The target was the multifunctional methyltransferase subunit TRM112-like protein At1g22270.

Target sequence: MRLLTHNMLSSNIKGVANGFPLKIEVEKVVQKEVDFNIDFLKNMFYKVEWKALAEASRTMGYAELPENADAAMLESDDFLHKFHHALLELHLEEGALVCPETGRKFPVTKGIPNMLLHEDEV

Starting nanobody, numbered sequentially along the chain: EVQLVESGGGLVQPGGSLTLSCAASGFTFSLNFMAWYRQAPGKKRELVAAIDPLGEAEYMDSVKGRFTISRDNAKNSVYLQMNSLRAEDTAVYYCARFDITLHRATSWGQGTLVTVSS

Computed backbone of the complex, before any changes:
Amino acid sequence: MRLLTHNMLSSNIKGVANGFPLKIEVEKVVQKEVDFNIDFLKNMFYKVEWKALAEASRTMGYAELPENADAAMLESDDFLHKFHHALLELHLEEGALVCPETGRKFPVTKGIPNMLLHEDEV
Amino acid sequence: EVQLVESGGGLVQPGGSLTLSCAASGFTFSLNFMAWYRQAPGKKRELVAAIDPLGEAEYMDSVKGRFTISRDNAKNSVYLQMNSLRAEDTAVYYCARFDITLHRATSWGQGTLVTVSS
């Protein structure tokens, strides 16, 4: 699971009002190379919830993202490479996603979050 | 206006193959997650497969290894290649845009019927 995917996910358990961001329990993280694309990163910056990404990145073992970011930082190659690495190249291979309201755990096995493919619990 | 138009549904025998297509307009397709959902009669709609803007795909367990989601950002299109079809794959298949900001599917097509029967 990429952190881009984590930023997309929320807990849809019936009766949950505040299911984002999901907490991450890490058992195994892998890194997978992705081709660098400046235009994609600049456009995606305006779609991501930055604080969720930065916190998730630190939990995944990558502490190079600033806690806050603004559009001026997109002019920095150093920032863009850090953003790219955190967003796209860190993968939760084994672990769990945890509903921040209820504590319900959703396993991540072989990089696949169980909750992404199942909406029967909503 | 967001539009998603599914096509390619039909009747197919068990073990057969089918390719679904979804043409998208009214949004920046290349920046959006896309998904296929399905709804069998009397069942809840379920996520079948999802694809991120870079082409990374995820699948429900029952279709993994049989179905392939893909996208063509130049054609604003998403596809579902369905192989080794089973009777339990019979459903209306929906193309959907997944809104990363709202953390849910926010736009749906009209659906295309897939029937797997002898």

All structures and changes in binding described here were predicted by computation, and none was checked by measurement.

Following L54->T in the nanobody's CDR2, the complex with the target was predicted to be less stable. L54 had rested against target F40 and L88, whereas the mutant could not be placed on the target with confidence. Threonine is shorter and more polar than leucine, and probably could not cover this nonpolar patch. The starting nanobody remained the parent, the best design so far and the basis for the next mutant.

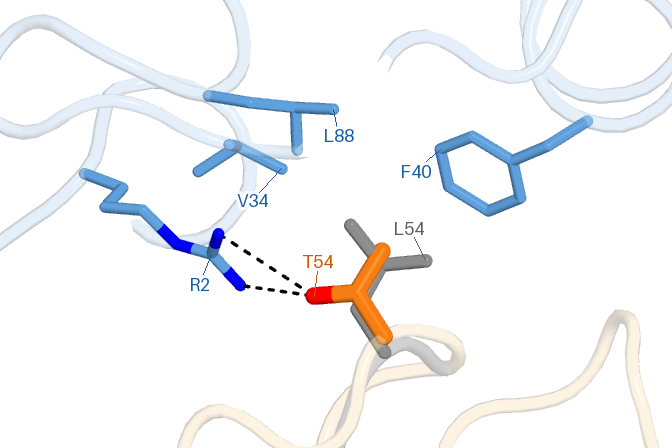
L54->T is shown with the old side chain in gray, the new one in orange, and target R2, V34, F40 and L88 in blue. Each close-up shows one of several predicted models, with close polar atoms joined by dashes; only those that persist from model to model count as bonds in the text.

Compared with the parent, P53->R was predicted to bind more weakly. This CDR2 proline had lain against target F40, and no reliable arrangement emerged with arginine in its place. Proline both restrains a loop and offers a compact nonpolar surface, and a long, charged side chain may have forfeited both advantages. P53 was retained.

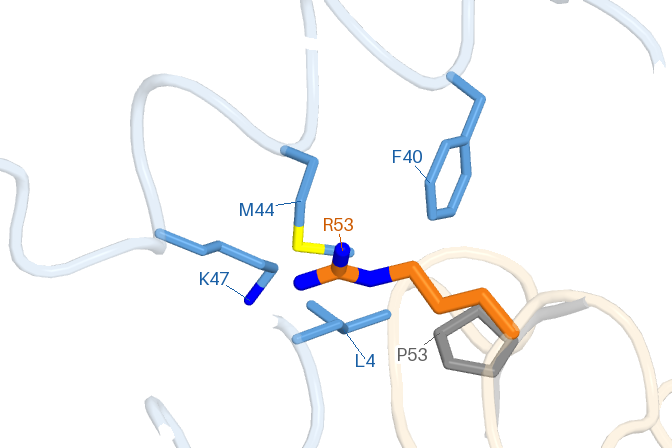
P53->R is overlaid on the parent's pose, near target L4, F40, M44 and K47.

What F33->E produced was weaker predicted binding. In the parent, this CDR1 ring had packed against L4, T5 and M8 on a helix near the target's N-terminus. The mutant's position was uncertain, but the likely difficulty was that a carboxylate would have to shed water against a largely nonpolar surface. The mutation was set aside.

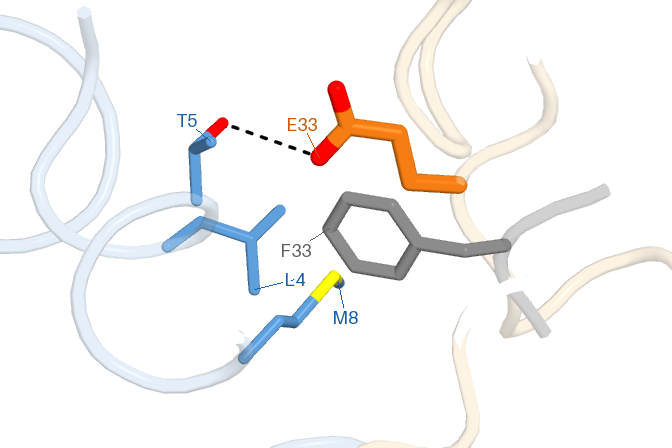
F33->E is shown beside target L4, T5 and M8.

When N32->S/D52->W was introduced, the modelled complex was weaker. Binder N32 in CDR1 had made no consistent contact, while D52 in CDR2 had formed a salt bridge with target R2. The mutant gave no trustworthy structure. Replacing the charge partner of R2 with a bulky neutral ring seemed the likelier cause, although the two mutations were not tested separately. Neither was kept.

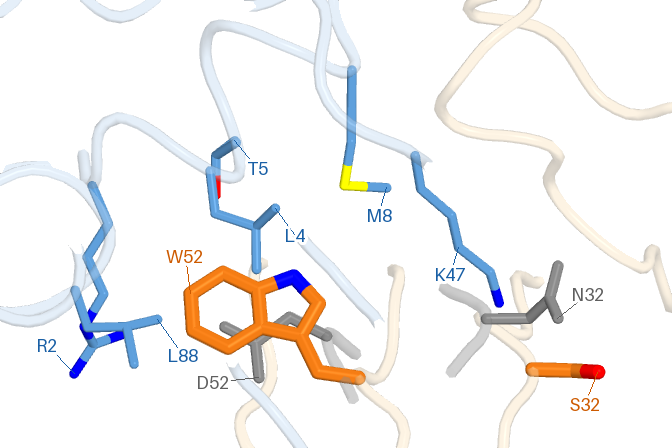
N32->S/D52->W is shown with target R2, L4, T5, M8, K47 and L88.

L54->M/H103->V was predicted to render the nanobody less potent than the parent at binding the target. Besides altering the leucine that met target F40 and L88, it removed a CDR3 histidine that had hydrogen-bonded to the backbone of target N7 and M8 and touched M8, L9, S10 and F20. Valine's side chain cannot make such bonds. With two mutations and no dependable model of the complex, however, the loss could not be assigned to either, and the parent stood.

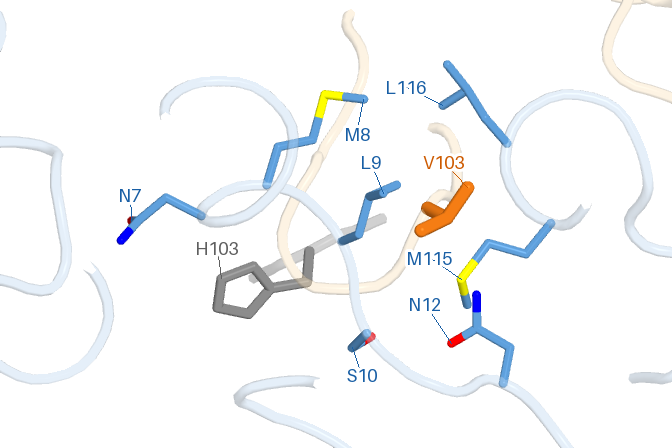
H103->V is overlaid on the parent's pose, among target residues including N7, M8, L9 and S10.

Following I100->L/T106->I in CDR3, the complex was predicted to be about equally stable. I100 had touched target N7, M8 and K47, whereas leucine reached only M8, and binder H103 also drew away from target S10. Position 106 had no lasting contact with either side chain. The conservative exchange at position 100 apparently preserved enough nonpolar packing, but the pair offered no advantage and was not carried forward.

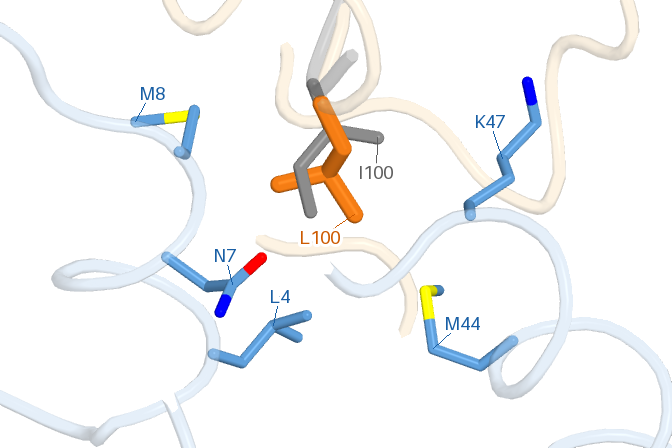
I100->L is shown with target L4, N7, M8, M44 and K47.

Against the parent, L31->R was weaker in computed binding. The CDR1 leucine had sat against F40, N43 and K47 on a target helix, and the mutant found no well-defined placement. Arginine would have brought a positive charge close to target K47, making repulsion a plausible explanation. The parent was unchanged.

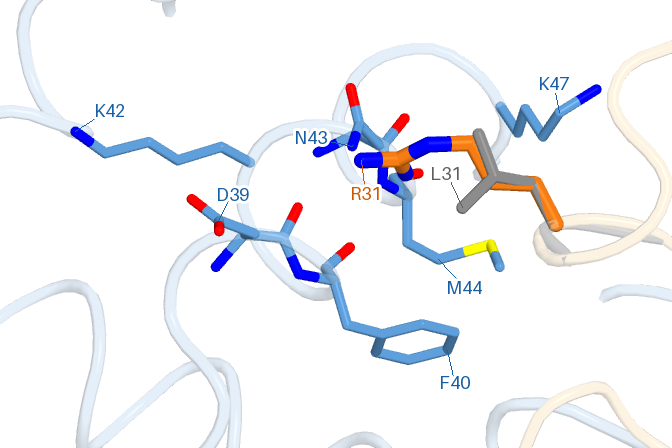
L31->R is overlaid on the parent's pose, beside target D39, F40, K42, N43, M44 and K47.

The result of E56->K was weaker predicted binding. E56 in CDR2 had lain along target R2 and, like binder D52, formed a salt bridge with it. The mutant's contacts could not be established, but reversing the charge presumably turned an attraction into a repulsion. The glutamate stayed.

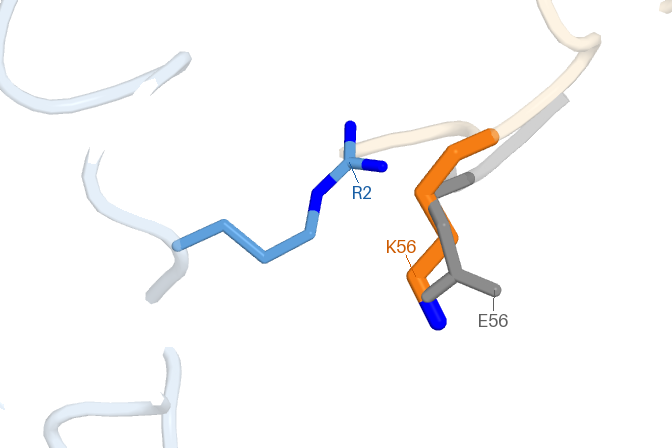
E56->K is shown next to target R2.

When E58->L was introduced, the modelled complex was far tighter. This CDR2 position exchanged a contact with target L116 for one with P113. Nearby, binder E56 gained packing against target M1 and a hydrogen bond to the backbone of R2. Binder L31 traded its packing on target K47 for a hydrogen bond through its own backbone, and H103 lost its bond to target N7. Leucine probably suited the nonpolar surroundings of P113 much better than a carboxylate, which is costly to withdraw from water. This mutant became the parent.

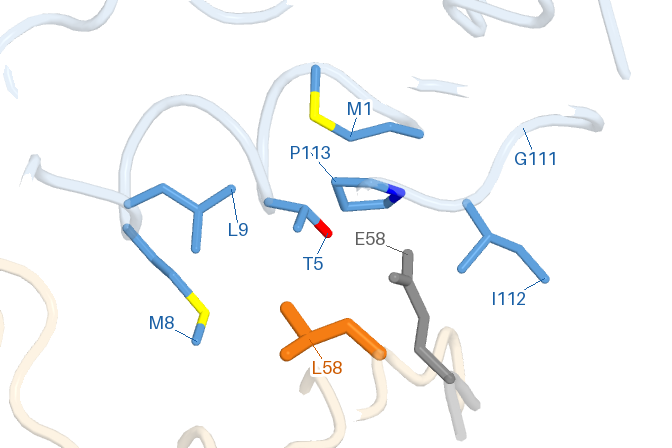
E58->L is shown with target M1, T5, M8, L9, G111, I112 and P113.

L31->F/F98->R was predicted to make the nanobody a more potent binder than its new parent. L31 had contacted target F40, N43 and M44, with a backbone hydrogen bond to K47, whereas phenylalanine lay against D39, F40 and N43. In CDR3, R98 preserved the old ring's contact with target M8 and added a salt bridge to E119, illustrating how arginine can pack with its stem and pair with its tip. Binder P53 gained target L4, while L54 left target F40 and E56 lost a hydrogen bond to target T5. Neither mutation could be credited alone, and both were carried forward.

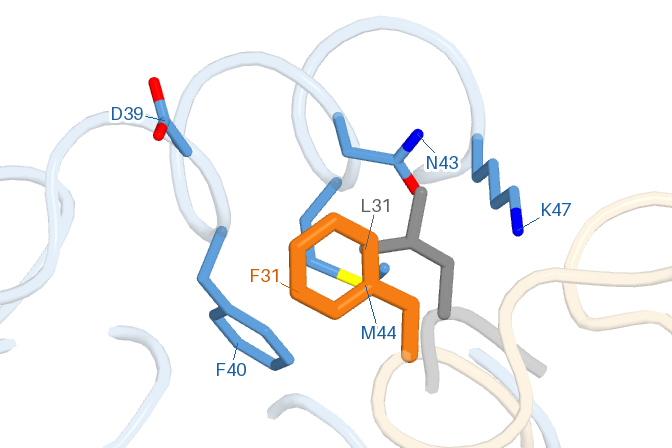
L31->F is shown against target D39, F40, N43, M44 and K47.

Following R104->Y in CDR3, the complex was expected to be less stable. The arginine had only grazed target E119, and tyrosine made no persistent contact. Binder T101 exchanged its hydrogen bond to the backbone of target K47 for simple packing, H103 lost target S10, and I100 gained target N7. The direct contacts explained little, although a shifted loop or reduced attraction to the target's acidic tail may have contributed. R104 was retained.

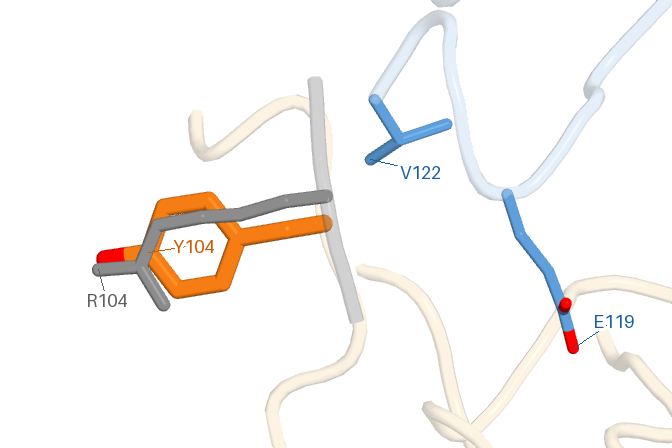
R104->Y is shown near target E119 and V122.

Relative to the parent, H103->R was stronger in predicted binding. Arginine kept the hydrogen bond to the backbone of target N7 and the packing on M8 and F20, but gave up histidine's bond to M8 and its contact with S10. The gains appeared elsewhere, as target E121 accepted a hydrogen bond from the binder's framework residue Y37 and formed a salt bridge with binder R98. The benefit may therefore have come from better engagement of the acidic tail, helped by the added positive charge. The mutant became the parent.

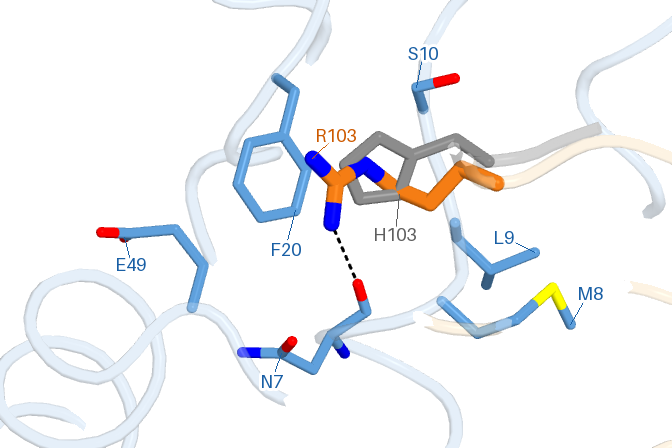
H103->R is shown with target N7, M8, L9, S10, F20 and E49.

What F31->D produced was essentially unaltered binding in the prediction. The ring's packing on target D39, F40 and N43 gave way to a hydrogen bond with N43. A large nonpolar side chain thus seemed dispensable here, and the earlier result with arginine may have reflected its positive charge or length more than the loss of leucine. The parent kept F31.

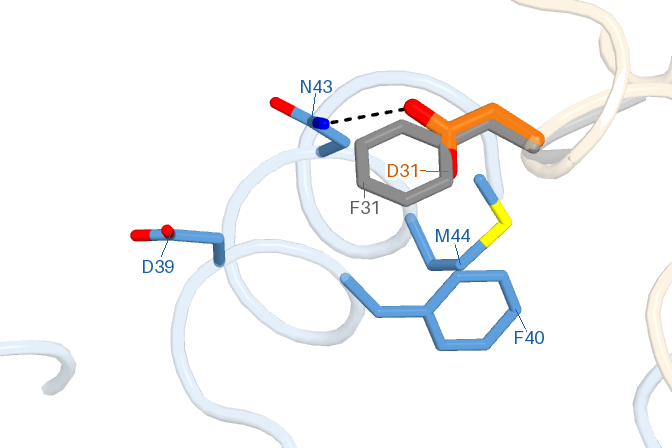
F31->D is shown beside target D39, F40, N43 and M44.

When I100->W was introduced, the computed complex was weaker. Tryptophan retained isoleucine's contacts with target M44 and K47 and also reached L4 and M8. Binder F31 shifted from target D39 to M44, D52 bonded to target T5, and L54 regained target F40. However, binder R98 lost its packing on M8, and T101 lost its hydrogen bond to the K47 backbone. The large ring probably won its extra contact by displacing its CDR3 neighbours, and it was not adopted.

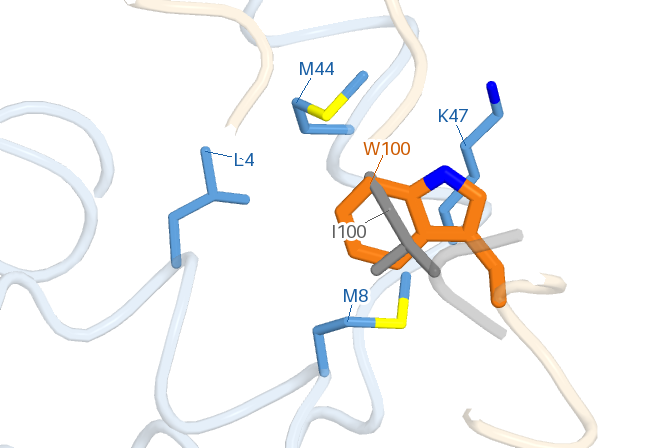
I100->W is shown among target L4, M8, M44 and K47.

L54->K was predicted to leave the nanobody about as potent as the parent at binding the target. In this parent, leucine touched target R2, V34 and L88, while lysine lay against V34, F40 and L88. Farther away, binder Y37 and R98 lost their links to target E121, and framework K44 lost its salt bridge to target D120. Lysine's long hydrocarbon stem apparently substituted for leucine in a way that threonine, in an earlier parent, could not. L54 remained.

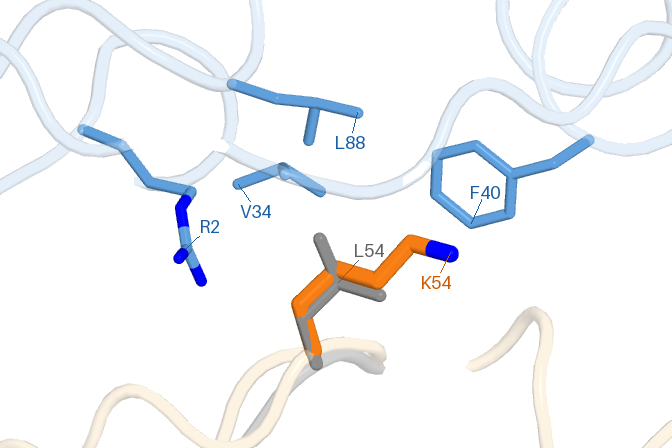
L54->K is shown with target R2, V34, F40 and L88.

Following Y59->I in CDR2, the modelled complex was about as stable as before. Tyrosine had only brushed target I112, P113 and M115, and isoleucine held no regular contact, consistent with a peripheral position. The links from binder Y37 to target E121 and from binder K44 to target D120 again disappeared without evident cost. The mutation was not taken up.

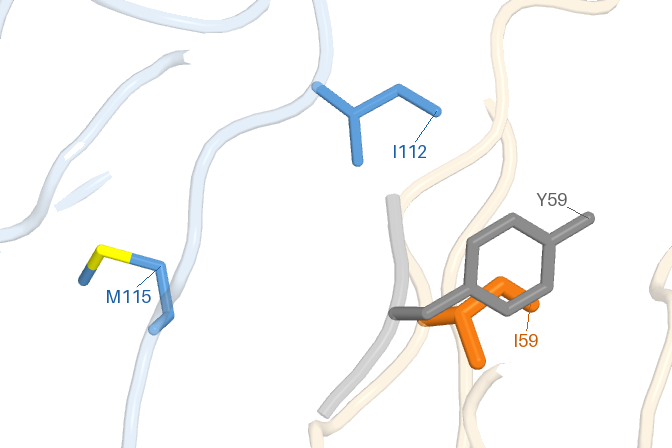
Y59->I is shown near target I112 and M115.

Compared with the parent, R103->W was predicted to bind far more weakly. Tryptophan still met target M8 and F20 and also touched E49, but the hydrogen bond to the N7 backbone was gone. Binder Y37 and R98 released target E121, while I100 moved from target M44 to N7 and E56 gained a bond to target T5. Since the E121 links had been lost harmlessly with L54->K, the likelier causes were local: the missing backbone bond, the lost charge or the rigid bulk of the ring. R103 was retained.

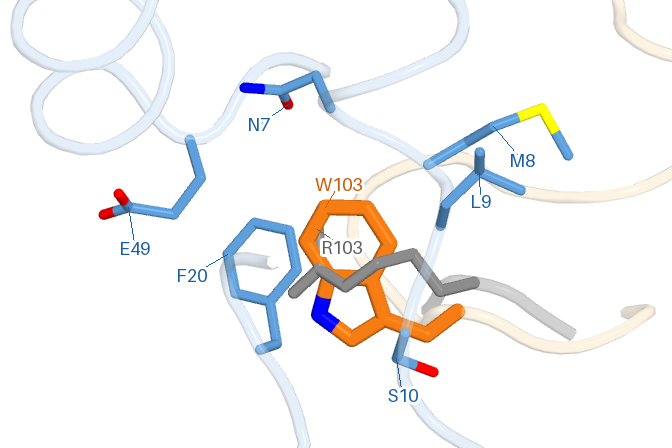
R103->W is shown with target N7, M8, L9, S10, F20 and E49.

The best design overall carried L31->F/E58->L/F98->R/H103->R. It was predicted to bind far better than the starting nanobody, and its interface was modelled with confidence.

Final sequence: EVQLVESGGGLVQPGGSLTLSCAASGFTFSFNFMAWYRQAPGKKRELVAAIDPLGEALYMDSVKGRFTISRDNAKNSVYLQMNSLRAEDTAVYYCARRDITLRRATSWGQGTLVTVSS

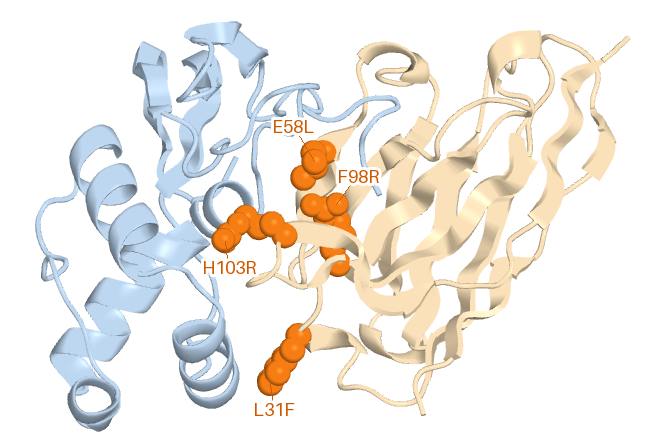
The whole final complex is shown with the target in pale blue, the binder in pale orange, and the side chains that differ from the start as orange spheres.

Taken together, the predictions favored a binder that covered the target's nonpolar patches with side chains of suitable size. Leucine at binder position 58, against target P113, gave the largest gain. The models also favored F33 against target L4, T5 and M8, P53 against target F40, and a medium-sized aliphatic residue at position 100, near target M44 and K47. Position 54 appeared to need enough hydrocarbon length to reach target L88, which leucine or lysine supplied. Position 31 was more permissive, accepting either phenylalanine or aspartate.

Around this packing, the predictions favored complementary charge and hydrogen bonds to the target's backbone. Acidic binder residues at 52 and 56 faced target R2, and R98, whose contribution was never isolated, linked target M8 with the acidic tail. In CDR3, T101 bonded to the backbone of target K47, while arginine was the preferred residue at 103, bonding to the backbone of target N7, and was also worth keeping at 104. The predictions disfavored a negative charge at 33 or 58, arginine at 31 or 53, lysine at 56, threonine at 54, and tryptophan at 100 or 103, even where the larger ring reached new parts of the target.